The target is an ArsR family transcriptional regulator from Rhizobium. Its binding site is mostly helical, joining a stretch near the N-terminus to a largely hydrophobic one near the C-terminus. The binder is an 81-residue minibinder that lays two helices across this surface. Nothing here rests on measurement, as every structure and every effect is a prediction.

Target sequence: MPDQATVDRFRVHDAAHYLRNMSHQTRLRIVCVLAGGERSVGELQDALDMPQAAVSQQLAKLRSGGIVTERRTGRQVYYRVIHSETIDLLQMLSGMFPAGDRGRS

Starting binder sequence: SEFEGKTLEELKAEYKEAKENFKFHTEWFEEIARKFEDKEEKGELSEKERKDYELALIFVGLILIVLTAVIAELAELIANN

Backbone model:
Amino acid sequence: MPDQATVDRFRVHDAAHYLRNMSHQTRLRIVCVLAGGERSVGELQDALDMPQAAVSQQLAKLRSGGIVTERRTGRQVYYRVIHSETIDLLQMLSGMFPAGDRGRS
Amino acid sequence: SEFEGKTLEELKAEYKEAKENFKFHTEWFEEIARKFEDKEEKGELSEKERKDYELALIFVGLILIVLTAVIAELAELIANN
Repeated sequence: MPDQATVDRFRVHDAAHYLRNMSHQTRLRIVCVLAGGERSVGELQDALDMPQAAVSQQLAKLRSGGIVTERRTGRQVYYRVIHSETIDLLQMLSGMFPAGDRGRS
Repeated sequence: SEFEGKTLEELKAEYKEAKENFKFHTEWFEEIARKFEDKEEKGELSEKERKDYELALIFVGLILIVLTAVIAELAELIANN
């Protein structure tokens, strides 16, 4: 838990924006998959059973929210979660539901 | 406001989506709470696991608070249209 001084200096808008993104079921599912390692759009399509346009749209929102970033290598674009704290949290949640977690963390 | 400039039909769609997301996170919260309670009854909680469950419930609880505020705002905007 952050201390009071951290909360006071923490931009409340950024925390609310982060939680608002995590409130979207599809965005949370994408971030949960990415917490297990970087993925291309195609890999996210396969993992989530979603069309490319839908995945790309949600990734754009997550990127603009500062939650994920992209890395280009050759012709592939890979996405990853920016902050290790988000990865740690989602991996901890995933561990609470050990087998085959496909839509809950 | 996130909803500035939206039509009534768009606001109703946002409202439906927010309610669906609320249901999803409520079910998730309840599932975490059930696992936490079950492990506590069985004496299977380490100190680390207790903190993990508490953090998980806080995280999902904060999401539900945000969604409550979003739903309330949308309901007001729809009612005033």

At the outset, the binder's first helix runs from target Ser23 and His24 to target Phe97. Its second helix covers target Leu19, Met22, Leu89, Met92, Leu93 and Met96, and its N-terminal loop reaches target Arg20. Each round mutates the template, meaning the best design so far.

Under p.Phe24Arg and p.Phe59Tyr in round 1, predicted affinity for the target goes down sharply. In the template, binder Phe24 rests on target Gln25, and binder Phe59 sits among target Leu19, Met22, Leu89 and Leu93. The variant cannot be placed reliably on the target. Burying a hydroxyl in that nonpolar cluster may be costly, although the new arginine could also be responsible.

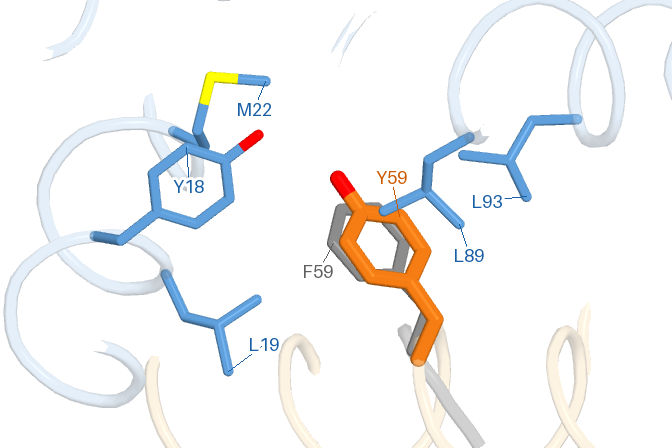
The p.Phe59Tyr site with target Leu19, Met22, Leu89 and Leu93, showing the old side chain in gray, the new one in orange and target residues in blue. Here and below, any dashes link polar atoms that lie close in one sampled model; the discussion ignores those that don't recur across predictions.

Introduce p.Trp28Ser and p.Tyr53Met in round 2, and the result is a steep decline in predicted binding. Binder Trp28 had touched target Leu28, Leu93 and Phe97, and binder Tyr53 had touched target Met96; now no dependable binding mode emerges. Serine offers little of the indole's nonpolar surface, a plausible cause that cannot be separated from the second mutation.

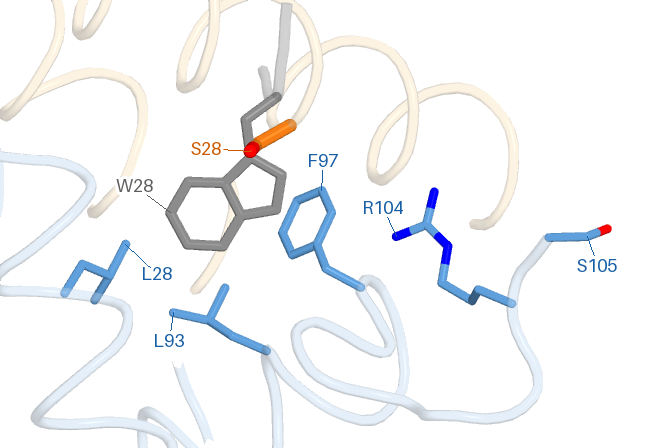
The p.Trp28Ser site with target Leu28, Leu93 and Phe97.

The p.Ala56Leu variant of round 3 is predicted to show much weaker binding than the template. On the binder's second helix, Ala56 touches only target Met96, whereas leucine also reaches target Leu89, Met92 and Leu93. However, binder Phe59 loses target Leu93, and binder His25 loses its hydrogen bond to the backbone of target Met22. The extra bulk seems to act as a wedge, gaining local contact at the expense of the wider fit.

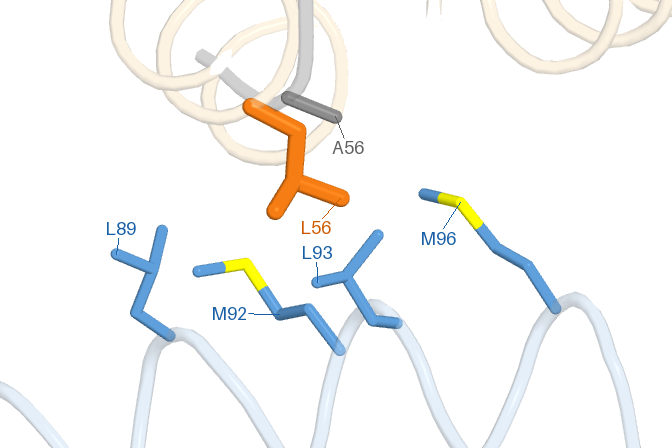
Mutation p.Ala56Leu beside target Leu89, Met92, Leu93 and Met96.

Following p.Leu67Val in round 4, the modelled complex shows severely impaired binding. Both side chains meet target Ser23 from the second helix, so the contacts do not explain the loss. Valine's shorter reach and lower helix propensity may contribute.

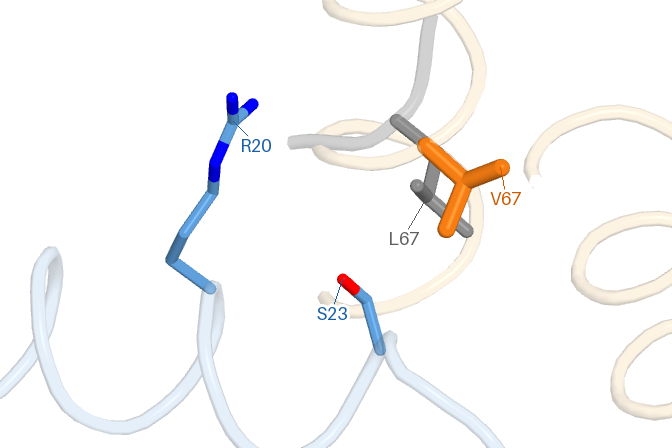
Mutation p.Leu67Val with target Arg20 and Ser23.

In round 5, p.Glu2Gln with p.Tyr53Met is expected to weaken binding greatly. The salt bridge from binder Glu2 to target Arg20 becomes a hydrogen bond, while the methionine keeps contact with target Met96. The first helix gains contacts with target His24 and Pro98, but binder Glu31 and Ile32 leave target Phe97, and binder Lys35 loses its bond to the target Met96 backbone. The missing charge may matter, though neither mutation is isolated.

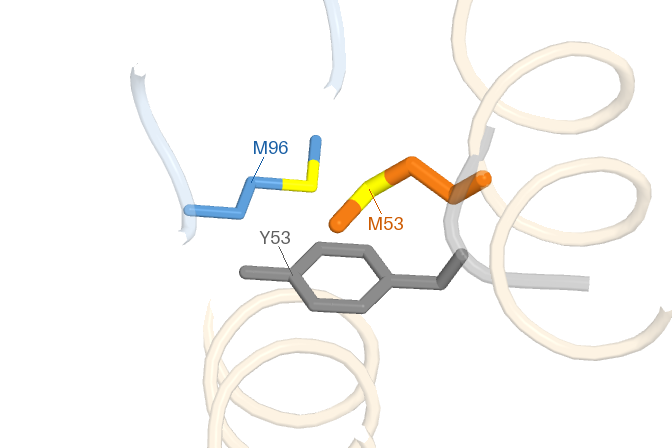
The p.Tyr53Met site next to target Met96.

Under p.Tyr53Arg and p.Val66Ala in round 6, computed affinity falls a long way. Arginine only grazes target Met96, against which the tyrosine had rested, and alanine gives up the valine's hold on target Leu19 and Arg20. New contacts elsewhere, including binder Phe36 on target Met96, apparently cannot offset this thinner packing along the second helix.

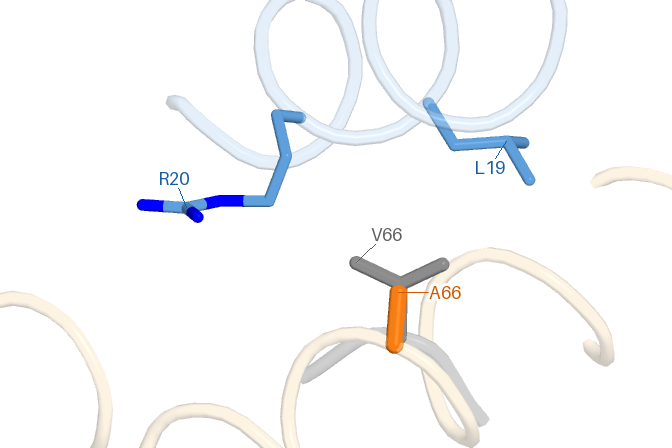
Mutation p.Val66Ala with target Leu19 and Arg20.

Introduce p.Trp28Leu and p.Glu76Phe in round 7, and the prediction is an improvement in binding. Binder Leu28 keeps target Phe97 but lacks the tryptophan's contacts with target Leu28 and Leu93, and binder Lys35 loses its bond to the target Met96 backbone. Binder position 76 has no lasting target contact before or after. The contacts therefore do not account for the gain, and neither mutation can be credited alone. Both enter the template.

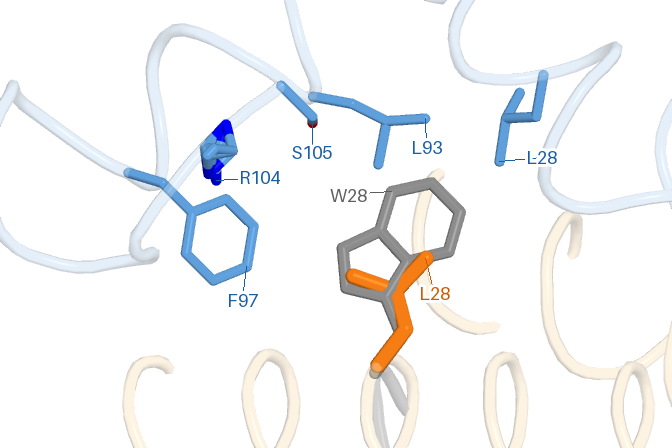
The p.Trp28Leu site with target Leu28, Leu93 and Phe97.

The p.Asn21Phe and p.Phe24Leu variant of round 8 is predicted to bind far more weakly than this template. Binder Asn21 had touched target Ser23 and hydrogen-bonded to the backbone of target Gln25, the residue on which binder Phe24 lay. The variant's position on the target is uncertain. A phenylalanine side chain cannot make the amide's hydrogen bond, which may be part of the reason.

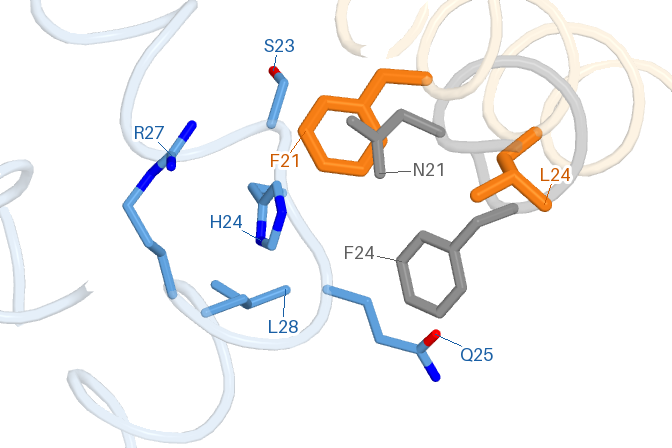
Mutations p.Asn21Phe and p.Phe24Leu near target Ser23, His24 and Gln25.

Following p.Glu17Thr in round 9, the complex shows improved predicted binding. Glutamate and threonine alike merely brush target His24, so the benefit is probably indirect. Further along the first helix, binder Asn21 gains a hydrogen bond to target Gln25 and binder Phe24 reaches target Phe97 and Pro98, while binder Glu31, Ile32 and Lys35 release target Phe97. The threonine is carried forward.

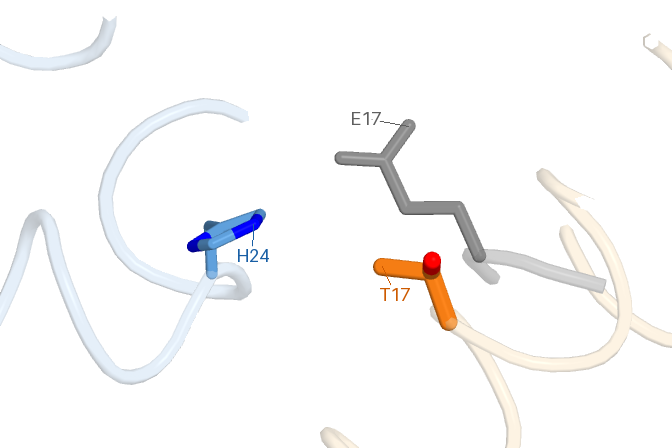
Mutation p.Glu17Thr beside target His24.

In round 10, p.His25Phe with p.Leu62Gly is expected to improve binding. Binder His25 had touched target Ser23 and hydrogen-bonded to the backbone of target Met22 and Ser23; phenylalanine instead lies against target Ser23, His24 and Leu28. Glycine surrenders most of the leucine's contact with target Leu19. Binder Glu31, Ile32 and Lys35 regain target Phe97 as binder Phe24 leaves it, and binder Asn21 loses its newly gained bond. Broader ring packing may outweigh these losses, although its share is not isolated. Both mutations join the template.

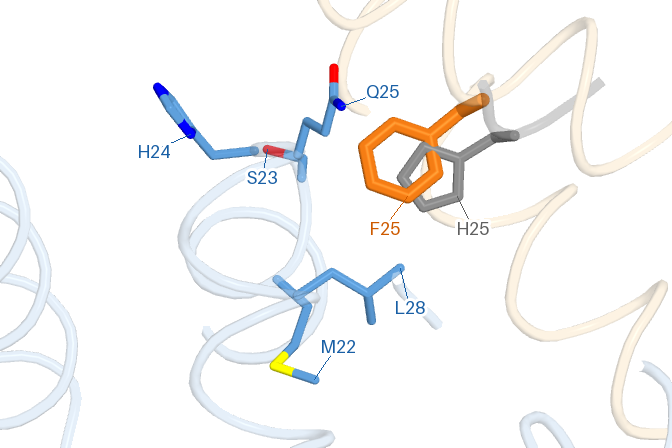
The p.His25Phe site with target Met22, Ser23, His24 and Leu28.

Under p.Phe25Leu and p.Ile63Ser in round 11, modelled affinity drops steeply. Of the ring's partners, leucine retains only target Ser23. Serine also touches that residue and gains a backbone hydrogen bond with it, but lacks the isoleucine's contact with target Met22. Binder Glu31, Ile32 and Lys35 again leave target Phe97. A new polar bond appears to be poor compensation for lost nonpolar surface.

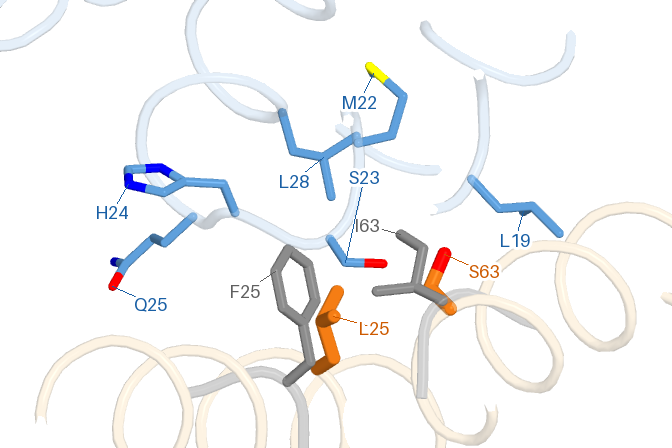
Mutations p.Phe25Leu and p.Ile63Ser with target Met22, Ser23, His24 and Leu28.

Introduce p.Phe3Pro and p.Tyr53Phe in round 12, and what follows is a decline in predicted binding. The ring at binder position 53 still meets target Met96 without its hydroxyl. In the loop, proline loses the faint contact of binder Phe3 with target Arg20, and the neighbouring binder Glu2 loses its salt bridge. Proline's constrained backbone may hold the glutamate away from its partner.

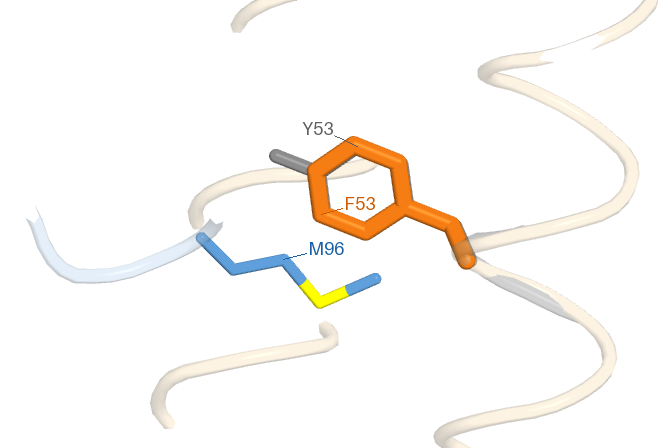
Mutation p.Tyr53Phe next to target Met96.

The p.Phe24Tyr and p.Glu31Asp variant of round 13 is predicted to bind about on par with the template. Binder Phe24 contacts target Gln25, Leu28 and Arg104; tyrosine drops target Leu28 but adds hydrogen bonds to the backbone of target Gly103 and Arg104. Aspartate, like glutamate, touches target Phe97. Bonds to a probably mobile tail may earn little when water can serve equally well. The template is unchanged.

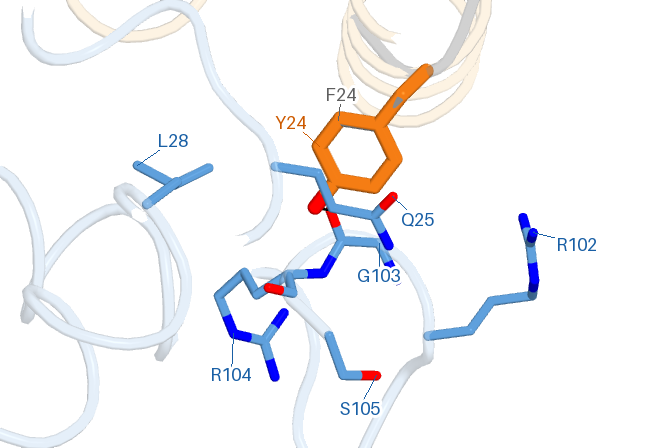
The p.Phe24Tyr site with target Gln25, Leu28, Gly103 and Arg104.

Following p.Phe25Arg and p.Lys35Arg in round 14, the computed complex shows greatly impaired binding. In the template, binder Phe25 covers target Ser23, His24 and Leu28, while binder Lys35 lies along target Met96 and Phe97 and forms a salt bridge with target Asp101. No trustworthy arrangement is found for the variant. Replacing a packed ring with a charge is the more drastic change, and perhaps the likelier cause.

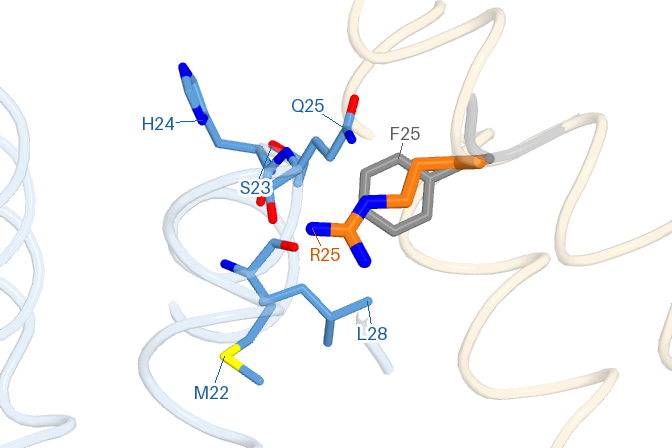
Mutation p.Phe25Arg, with the variant laid onto the earlier design's pose, near target Ser23, His24 and Leu28.

In round 15, p.Glu2Leu with p.Phe3Met is expected to weaken binding. Neither new loop residue holds on to the target, so both the salt bridge and the ring's glancing contact with target Arg20 disappear. Binder Glu31, Ile32 and Lys35 also leave target Phe97. The result is consistent with that arginine favouring an acidic partner.

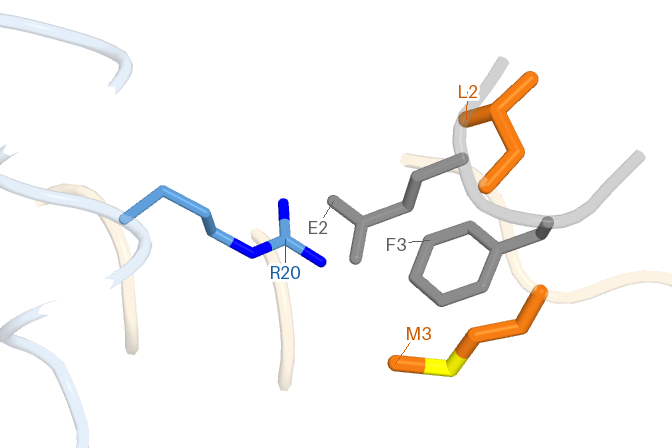
Mutations p.Glu2Leu and p.Phe3Met with target Arg20.

Under p.Thr17Trp in round 16, predicted affinity goes down. Despite its size, tryptophan only skims target His24, as threonine did, and the distant binder Ala56 loses target Met92. The local contacts offer no clear explanation, beyond showing that bulk adds no packing here.

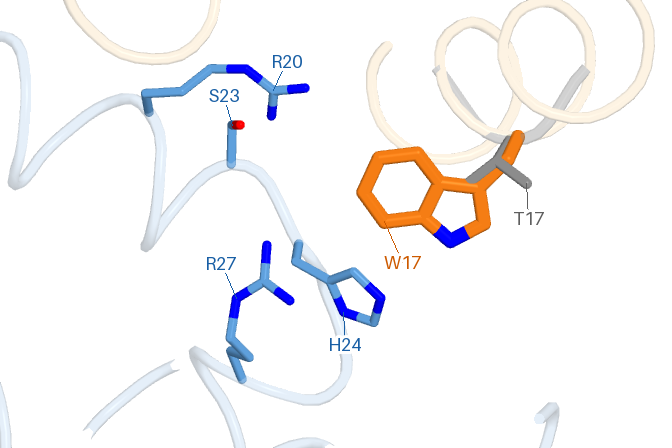
Mutation p.Thr17Trp, with the old binder laid onto the new pose, near target Arg20, Ser23, His24 and Arg27.

Introduce p.Ala56Lys and p.Val66Phe in round 17, and the outcome is a large decline in modelled binding. Lysine adds target Leu93 to the alanine's partners, target Met92 and Met96, and phenylalanine adds target Ser23 to the valine's. Meanwhile binder Leu28, Glu31 and Ile32 lose target Phe97. As in round 3, enlarging binder position 56 may disturb the fit, here also placing a charge among nonpolar groups, although the phenylalanine could contribute.

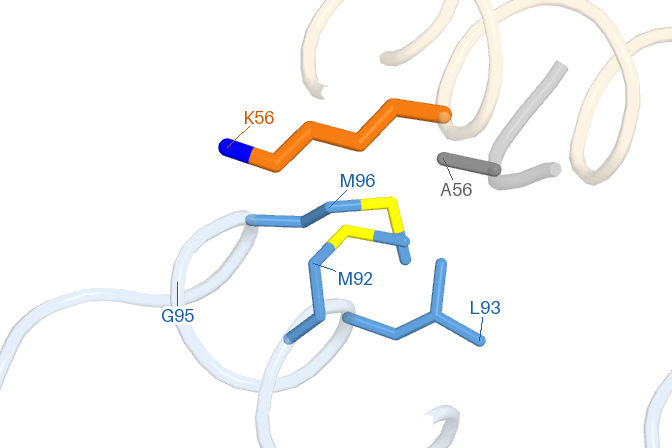
The p.Ala56Lys site with target Met92, Leu93 and Met96.

The p.Leu28Tyr and p.Leu67Met variant of round 18 is expected to show much weaker binding than the template. Binder position 28 still meets target Phe97, and binder position 67 still meets target Ser23, leaving the loss unexplained by contacts. Together with round 4, it suggests that side-chain shape can matter even when the partners stay the same.

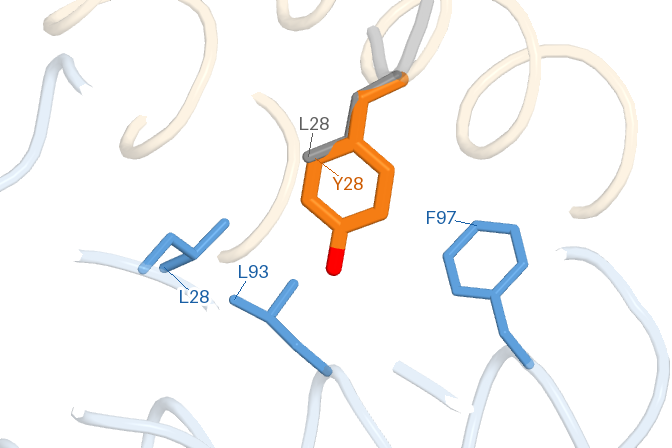
Mutation p.Leu28Tyr with target Leu28, Leu93 and Phe97.

Following p.Glu2Lys and p.Phe25Ile in round 19, the complex shows severely impaired predicted binding. Lysine brings a positive charge close to target Arg20, where the salt bridge had been, and isoleucine keeps only a trace of the ring's packing, at target Leu28. The binder shifts, and its Glu31, Ile32 and Lys35 come away from target Phe97. Repulsion and lost packing plausibly both contribute.

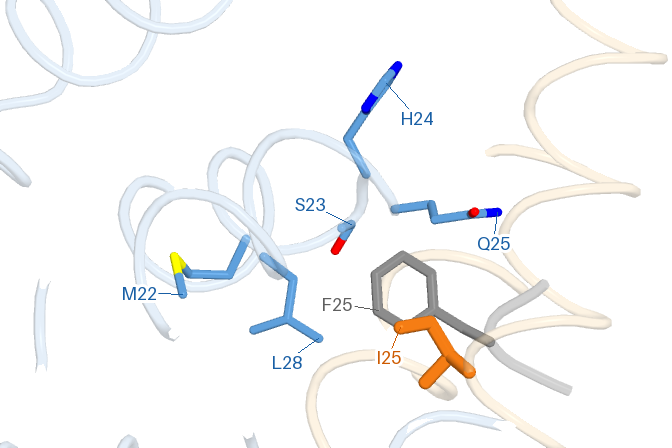
The p.Phe25Ile site with target Ser23, His24 and Leu28.

The best design overall is the template from round 10, carrying p.Glu17Thr, p.His25Phe, p.Trp28Leu, p.Leu62Gly and p.Glu76Phe. It is predicted to bind far better than the starting design, and its interface is modelled with confidence.

Final binder sequence: SEFEGKTLEELKAEYKTAKENFKFFTELFEEIARKFEDKEEKGELSEKERKDYELALIFVGGILIVLTAVIAELAFLIANN

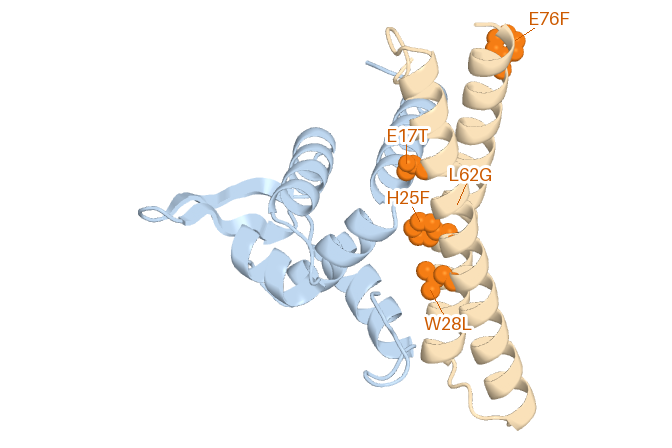
The whole final complex, with the target in pale blue, the binder in pale orange and side chains that differ from the start as orange spheres.

The predictions favour a closely fitted, largely nonpolar binder face with a few polar anchors. On the first helix, this means aromatic rings at positions 24 and 25 for the target segment from Ser23 to Leu28, and leucine and isoleucine at positions 28 and 32 for target Phe97. On the second helix, it means a small Ala56 facing target Met92 and Met96, an aromatic residue at position 53, and Phe59 among target Leu19, Met22, Leu89 and Leu90. Binder Ile63, Val66 and Leu67 continue this surface over the target stretch from Leu19 to Ser23. The polar anchors are binder Glu2 for target Arg20, binder Asn21 for the target Gln25 backbone, and binder Lys35 for target Asp101.

Single mutations give the clearest guidance, favouring threonine over glutamate or tryptophan at binder position 17, alanine over leucine at 56, and leucine over valine at 67. Paired mutations argue more tentatively against removing the acid at binder position 2, replacing the phenylalanine at 25, trimming positions 63 and 66, or putting polar or charged groups into the nonpolar face. Added bulk is best avoided where it gains local contact but loosens the fit elsewhere.